Reading an antibody interface on a Bacillaceae glutaredoxin related protein

The antibody Fv studied here covers a surface of strands, loops and flanking helices on a glutaredoxin related protein from Bacillaceae, where exposed hydrophobic side chains lie among charged ones. All structures and binding effects described are computed, not measured.

Target: MKIVLYSKENCCLCDEAKDILRELQVEWEEVDIYKDERLLERYHLMIPVIEMNGDIVAYGRIHKDVIRKRLQQIRSS

Starting antibody: VH: QVQLVQSGAEVKKPGASVKVSCKAFGYTSTDSYMHWVRQAPGQGLEWVGWIDLENGDTNYAQKFQGRVTMTRDTSISTAYMELSRLRSDDTAVYYCARLEVRRVDGAIWGQGTMVTVSS VL: DIQMTQSPSSVSASVGDRVTIACRASESVEIVLNWYQQRPGKAPQLLIYAAPTLGSGVPSRFSGSGSGTDFTLTINSLQPEDFATYYCQQTWATDKTFGGGTKLEIK

Numbering is sequential along each chain. HC and LC mark the antibody's heavy and light chains, and unlabelled residues are the target's.

1. HC R103 in CDR-H3 forms a salt bridge with E29, while LC T94 in CDR-L3 touches S77 and hydrogen-bonds to the Q73 backbone. Should HC R103Y with LC T94Q be avoided? Result: No, predicted binding rises, and this mutant becomes the running best. The tyrosine meets L39, HC Y103 and HC V101 make backbone hydrogen bonds with R42, and the glutamine keeps only S77. Either replacement could be responsible.

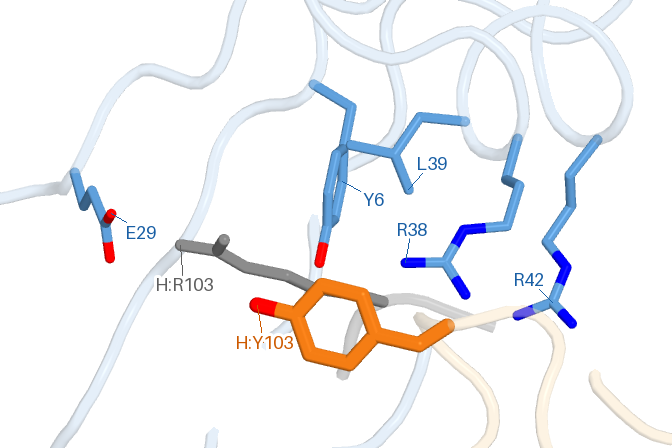
HC R103Y, old side chain gray and new orange, with target E29, L39 and R42 in blue. Each close-up shows one of several predicted models, with close polar atoms joined by dashes; the discussion ignores those that don't recur across predictions.

2. HC Y103 now contacts L39 and R42. Briefly: HC Y103R and binding? Result: Essentially no predicted effect, so the running best stays. Arginine regains E29 and touches Y6. The earlier gain may therefore come from LC T94Q, though its contacts do not explain why.

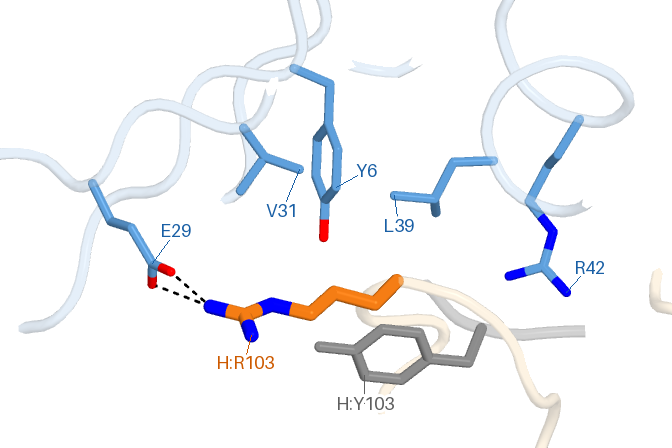
HC Y103R near target Y6, E29 and L39.

3. LC W92 in CDR-L3 lies against helix residues V66, K69, R70 and Q73, and LC Q94 touches S77. Does LC W92L with LC Q94S raise binding? Result: It doesn't; predicted binding falls sharply, and the antibody cannot be placed reliably. Leucine may be too small to cover the helix, but the serine could contribute.

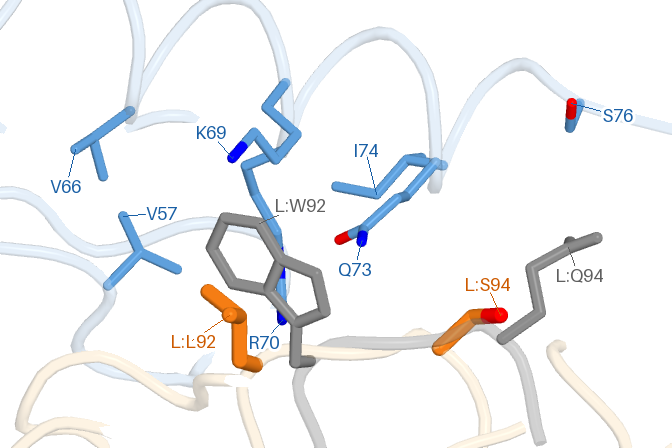
LC W92L and LC Q94S near target V66, R70 and Q73.

4. In CDR-L1, LC I31 touches strand residues V57 and Y59, and LC V32 touches D55 and V57. Is LC I31Y with LC V32Y predicted to improve on the running best? Result: No, it is a large step backward, with no dependable binding arrangement. Two aromatic rings probably crowd this strand.

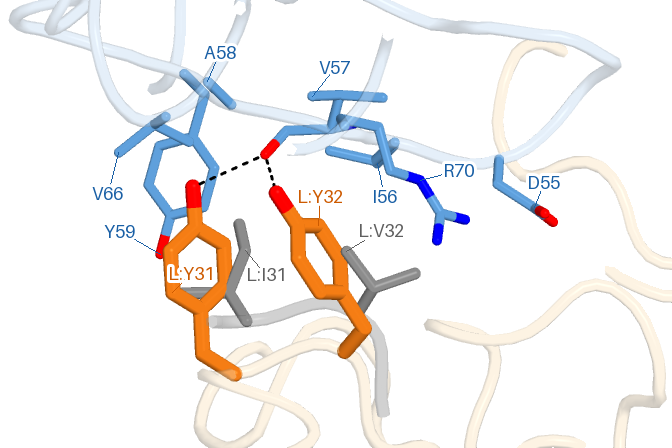
LC I31Y and LC V32Y near target D55, V57 and Y59.

5. HC G106 in CDR-H3 has no lasting target contact. Should HC G106E be avoided? Result: Not necessarily; it is predicted to be neutral and is not kept. Glutamate pairs with R38, and neighbouring loop residues gain contacts with D36, R38 and Y43. The cost of stripping water from the charges may cancel the benefit.

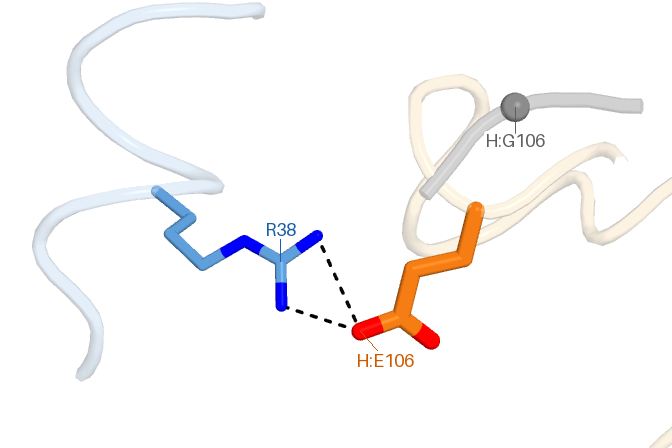
HC G106E beside target R38.

6. HC M34 in CDR-H1 does not engage the target. Briefly: HC M34I and binding? Result: No appreciable predicted effect, and methionine stays. Isoleucine makes no steady contact either, which likely explains the tie.

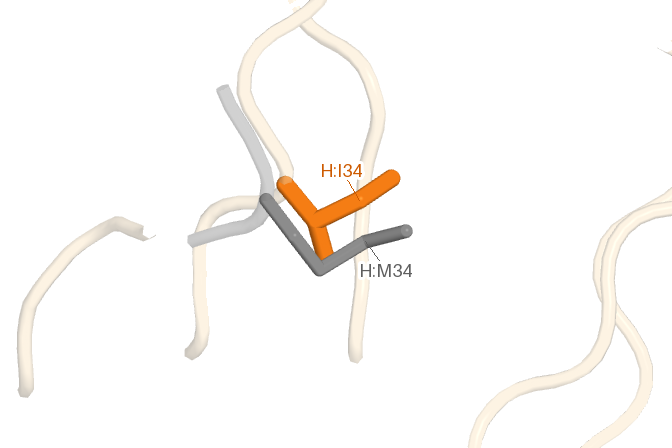
HC M34I, with no target residue near enough to draw.

7. HC Y103 contacts L39 and R42, LC P52 in CDR-L2 grazes Y59, and LC Q94 touches S77. Do HC Y103R, LC P52G and LC Q94T together raise binding? Result: They do in the prediction, giving a new running best. Arginine adds the E29 salt bridge, threonine recovers its Q73 bond, and glycine has no steady contact. Two replacements are reversions, so LC P52G alone accounts for the advantage over the start, perhaps by letting its loop relax.

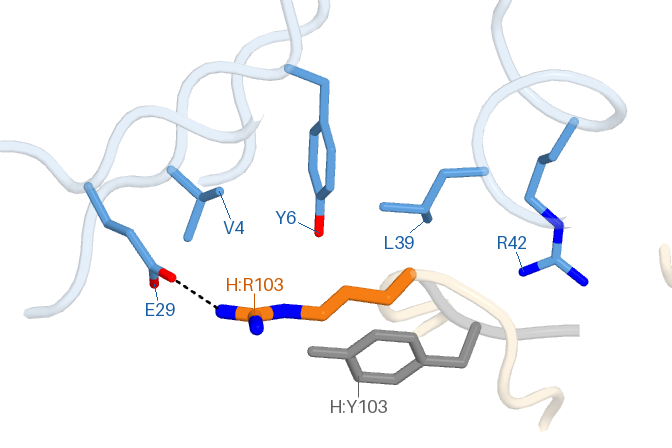
HC Y103R among target E29, L39 and R42.

8. HC E54 in CDR-H2 pairs with K2, LC W92 covers the helix, and LC K96 in CDR-L3 sits near the similarly charged R70. Are HC E54Y, LC W92Y and LC K96D together a predicted improvement? Result: No, they are far worse, and the modelled complex is uncertain. Losing a salt bridge and the broad tryptophan ring may outweigh any relief of repulsion.

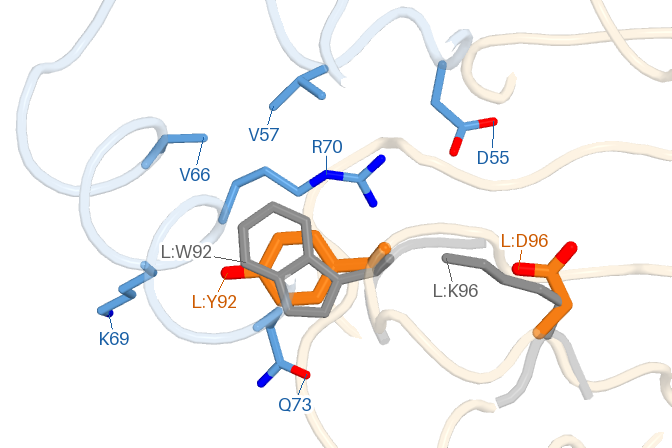
LC W92Y and LC K96D overlaid on the earlier pose, near target D55, V66 and R70.

9. HC E100 in CDR-H3 rests against G54, and LC A93 in CDR-L3 brushes Q73. Should HC E100D with LC A93S be avoided? Result: Not necessarily; predicted binding is level, and neither is kept. Aspartate approaches the likewise negative E51, serine still brushes Q73, and a backbone bond with R42 passes from HC R103 to HC V104. The loops seem to absorb these conservative changes.

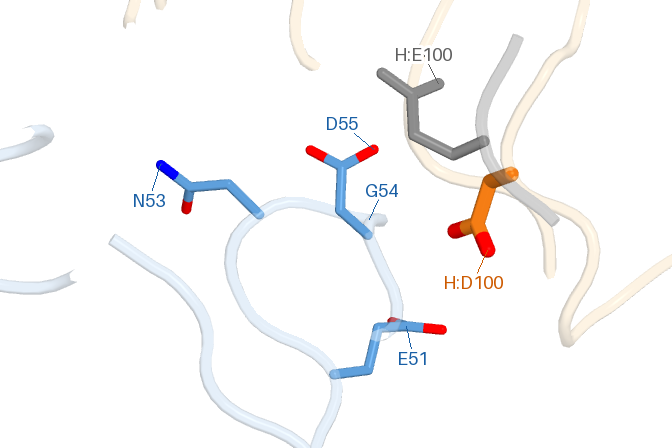
HC E100D near target E51 and G54.

10. HC S32 in CDR-H1 grazes K2, HC D52 in CDR-H2 pairs with that lysine, and LC E30 in CDR-L1 touches V66. Briefly: HC S32A, HC D52N, LC E30G and binding? Result: The combination greatly impairs predicted binding. The antibody shifts, none of the new residues holds a contact, and CDR-H3 loses contacts with R38 and R42. Removing the two acidic side chains is a plausible cause.

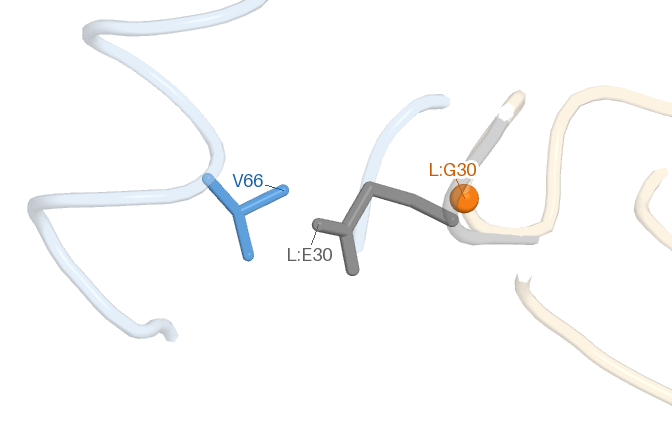
LC E30G beside target V66.

11. HC R103 contacts E29, L39 and R42, HC V104 touches R38 and L39, and LC V32 meets D55 and V57. Do HC R103Y, HC V104T and LC V32W together raise binding? Result: They don't; predicted binding drops steeply. Tyrosine keeps L39 and threonine makes a backbone bond with R42. Tryptophan spreads from I56 to Y59 while LC E30 loses V66 and LC I31 loses V57, suggesting that its bulk displaces its neighbours.

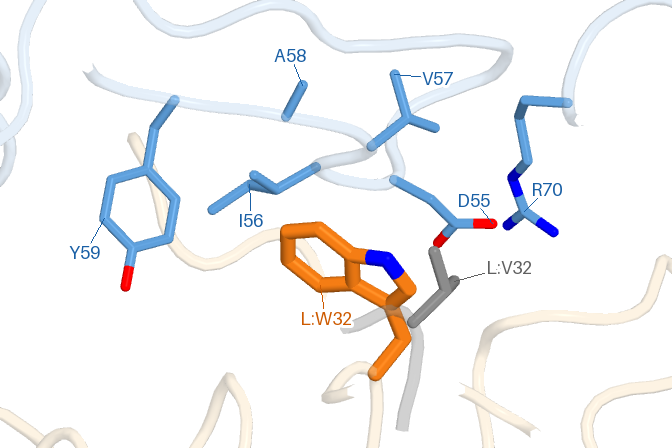
LC V32W along target D55 to Y59.

12. HC R103 pairs with E29, while LC T53 in CDR-L2 skims M46 and LC A93 skims Q73. Is the mutant carrying HC R103E, LC T53F and LC A93Y a predicted improvement? Result: No, it is a step backward. Phenylalanine meets M46 and Y59 and tyrosine leans on Q73, but glutamate only grazes R38 and R42, and HC R102 loses a contact with E51. The charge reversal may cost more than the rings add.

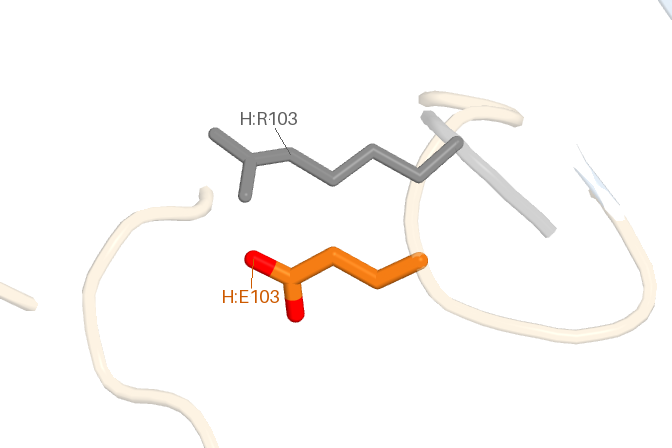
HC R103E, with the old antibody overlaid on the new pose and no target residue in range.

13. HC S32 lies at the fringe of the interface, just reaching K2. Should HC S32A alone be avoided? Result: No, it boosts predicted binding and joins the running best. Alanine has no steady contact, but HC D31 now pairs with K2 and HC L99 replaces HC E100 against G54. HC R102 trades its salt bridge and packing with E51 for a backbone bond. The benefit thus looks indirect, and mutant 10 probably suffers from its other replacements.

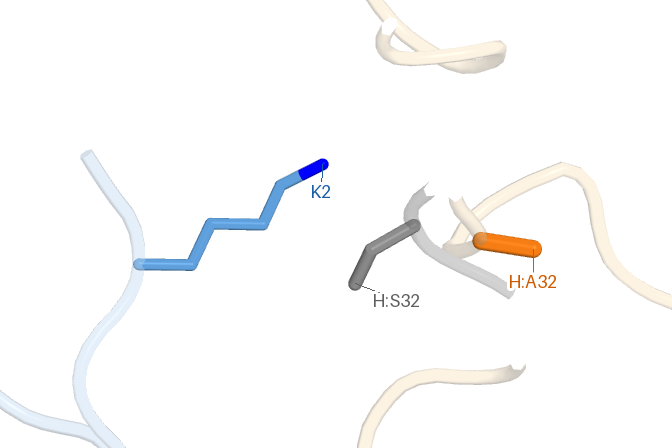
HC S32A beside target K2.

14. HC D31 and HC D52 both form salt bridges with K2, the former also lying near the negative E29. Briefly: HC D31H plus HC D52E and binding? Result: They severely impair predicted binding. Glutamate keeps its bridge, but histidine hardly reaches K2, and CDR-H3 loses contacts with E29, E51 and G54. Both charge and side-chain length may matter around this lysine.

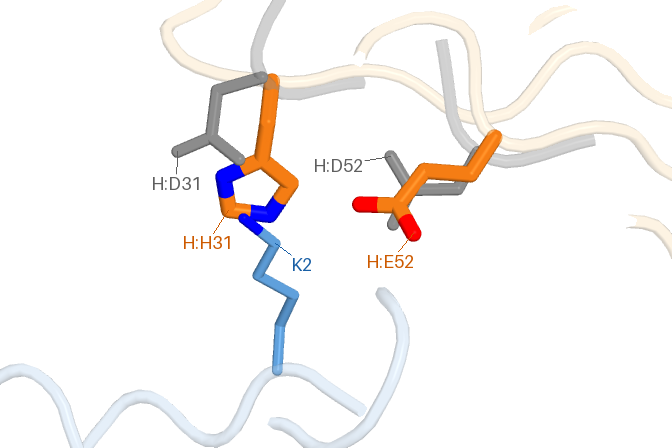
HC D31H and HC D52E around target K2.

15. LC S56 in CDR-L2 hydrogen-bonds to R38, while LC T91 in CDR-L3 hydrogen-bonds to D55 and makes a backbone bond with R70. Does LC S56T with LC T91M raise binding? Result: It doesn't; predicted binding is much lower. The new threonine bonds to R42 instead. Methionine keeps the R70 bond but merely rests on D55, and LC T94 loses its Q73 bond. Taking a hydroxyl partner from D55 is a likely penalty.

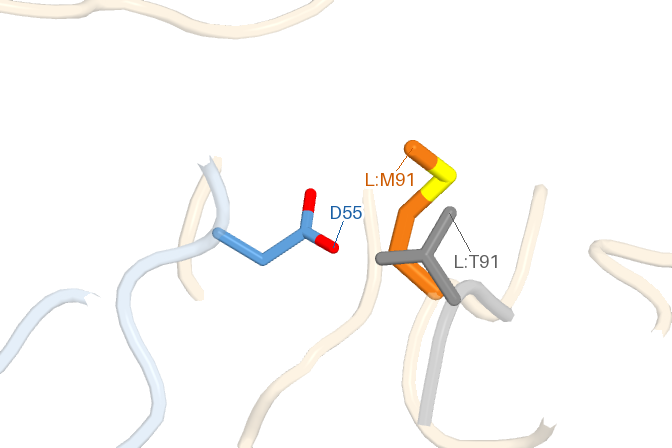
LC T91M beside target D55.

16. HC V101 in CDR-H3 lightly contacts K2, V4 and E51, and LC V32 sits against D55 and V57. Is HC V101P with LC V32L predicted to improve on the running best? Result: No, it is a major setback. Proline grazes R42, Y43 and G54, and leucine meets I56 and V57. Despite gains such as a salt bridge from LC K96 to D55, HC L99 loses G54 and HC R102 its E51 bond. Loop stiffening or extra bulk could be responsible.

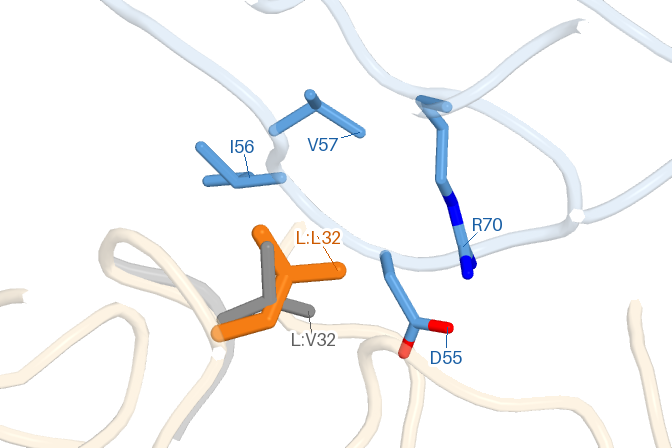
LC V32L near target D55, I56 and V57.

17. HC T28 and HC A32 in CDR-H1 lack lasting contacts, and LC A93 brushes Q73. Should the combination of HC T28I, HC A32S and LC A93S be avoided? Result: Yes, predicted binding drops. The new HC residues stay off the target, and the LC serine grazes R70 and Q73. HC R102 regains its E51 salt bridge but loses E29, while HC Y33 and HC L99 leave G54. Undoing the alanine's indirect benefit seems the likeliest cause.

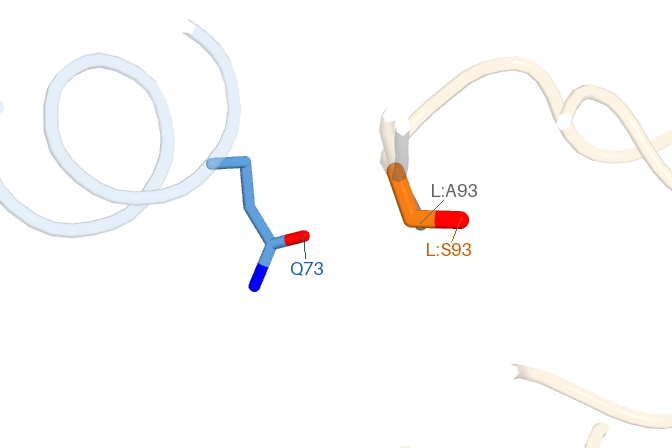
LC A93S beside target Q73.

18. HC R102 in CDR-H3 pairs with E29, lies against Y6 and V31, and makes backbone bonds with Y6 and E51. LC W92 covers the helix around R70. Briefly: HC R102G plus LC W92F and binding? Result: Predicted binding is heavily impaired, and no trustworthy placement emerges. Both replacements shrink well-connected side chains, so either could explain the loss.

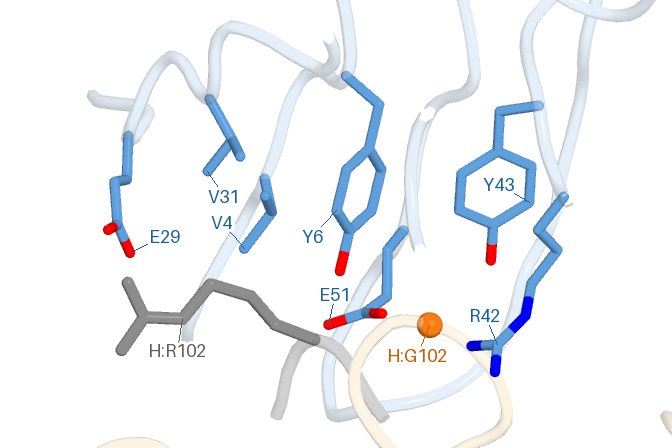
HC R102G near target Y6, E29, V31 and E51.

The overall best is mutant 13, which carries HC S32A and LC P52G and is predicted to bind far better than the start.

Final antibody: VH: QVQLVQSGAEVKKPGASVKVSCKAFGYTSTDAYMHWVRQAPGQGLEWVGWIDLENGDTNYAQKFQGRVTMTRDTSISTAYMELSRLRSDDTAVYYCARLEVRRVDGAIWGQGTMVTVSS VL: DIQMTQSPSSVSASVGDRVTIACRASESVEIVLNWYQQRPGKAPQLLIYAAGTLGSGVPSRFSGSGSGTDFTLTINSLQPEDFATYYCQQTWATDKTFGGGTKLEIK

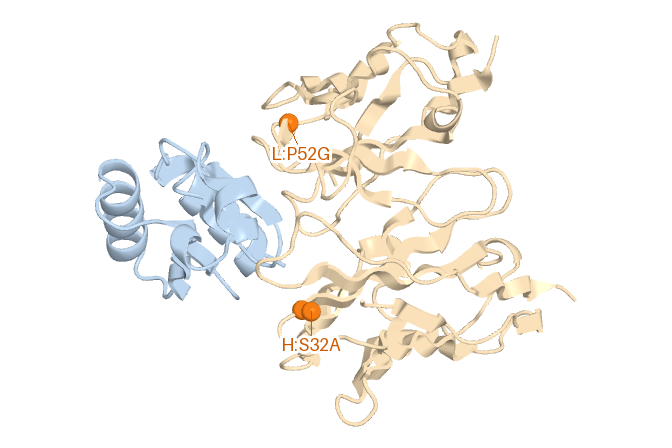
The final complex, target pale blue and antibody pale orange, with side chains differing from the start as orange spheres.

For this target, the predictions favor tryptophan at LC 92 against the helix, compact branched side chains at LC 31 and LC 32 over V57, and a hydroxyl at LC 91 for D55. They also favor acids at HC 31, HC 52 and HC 54 around K2, and arginine at HC 102 reaching E29. These preferences are inferred from combined replacements. The evidence is more direct for alanine at HC 32 and glycine at LC 52, small residues that seem to help their neighbours fit. HC 103 accepts arginine or tyrosine. The predictions discourage enlarging LC V32, shrinking LC W92 and removing the charged partners of K2 and E29.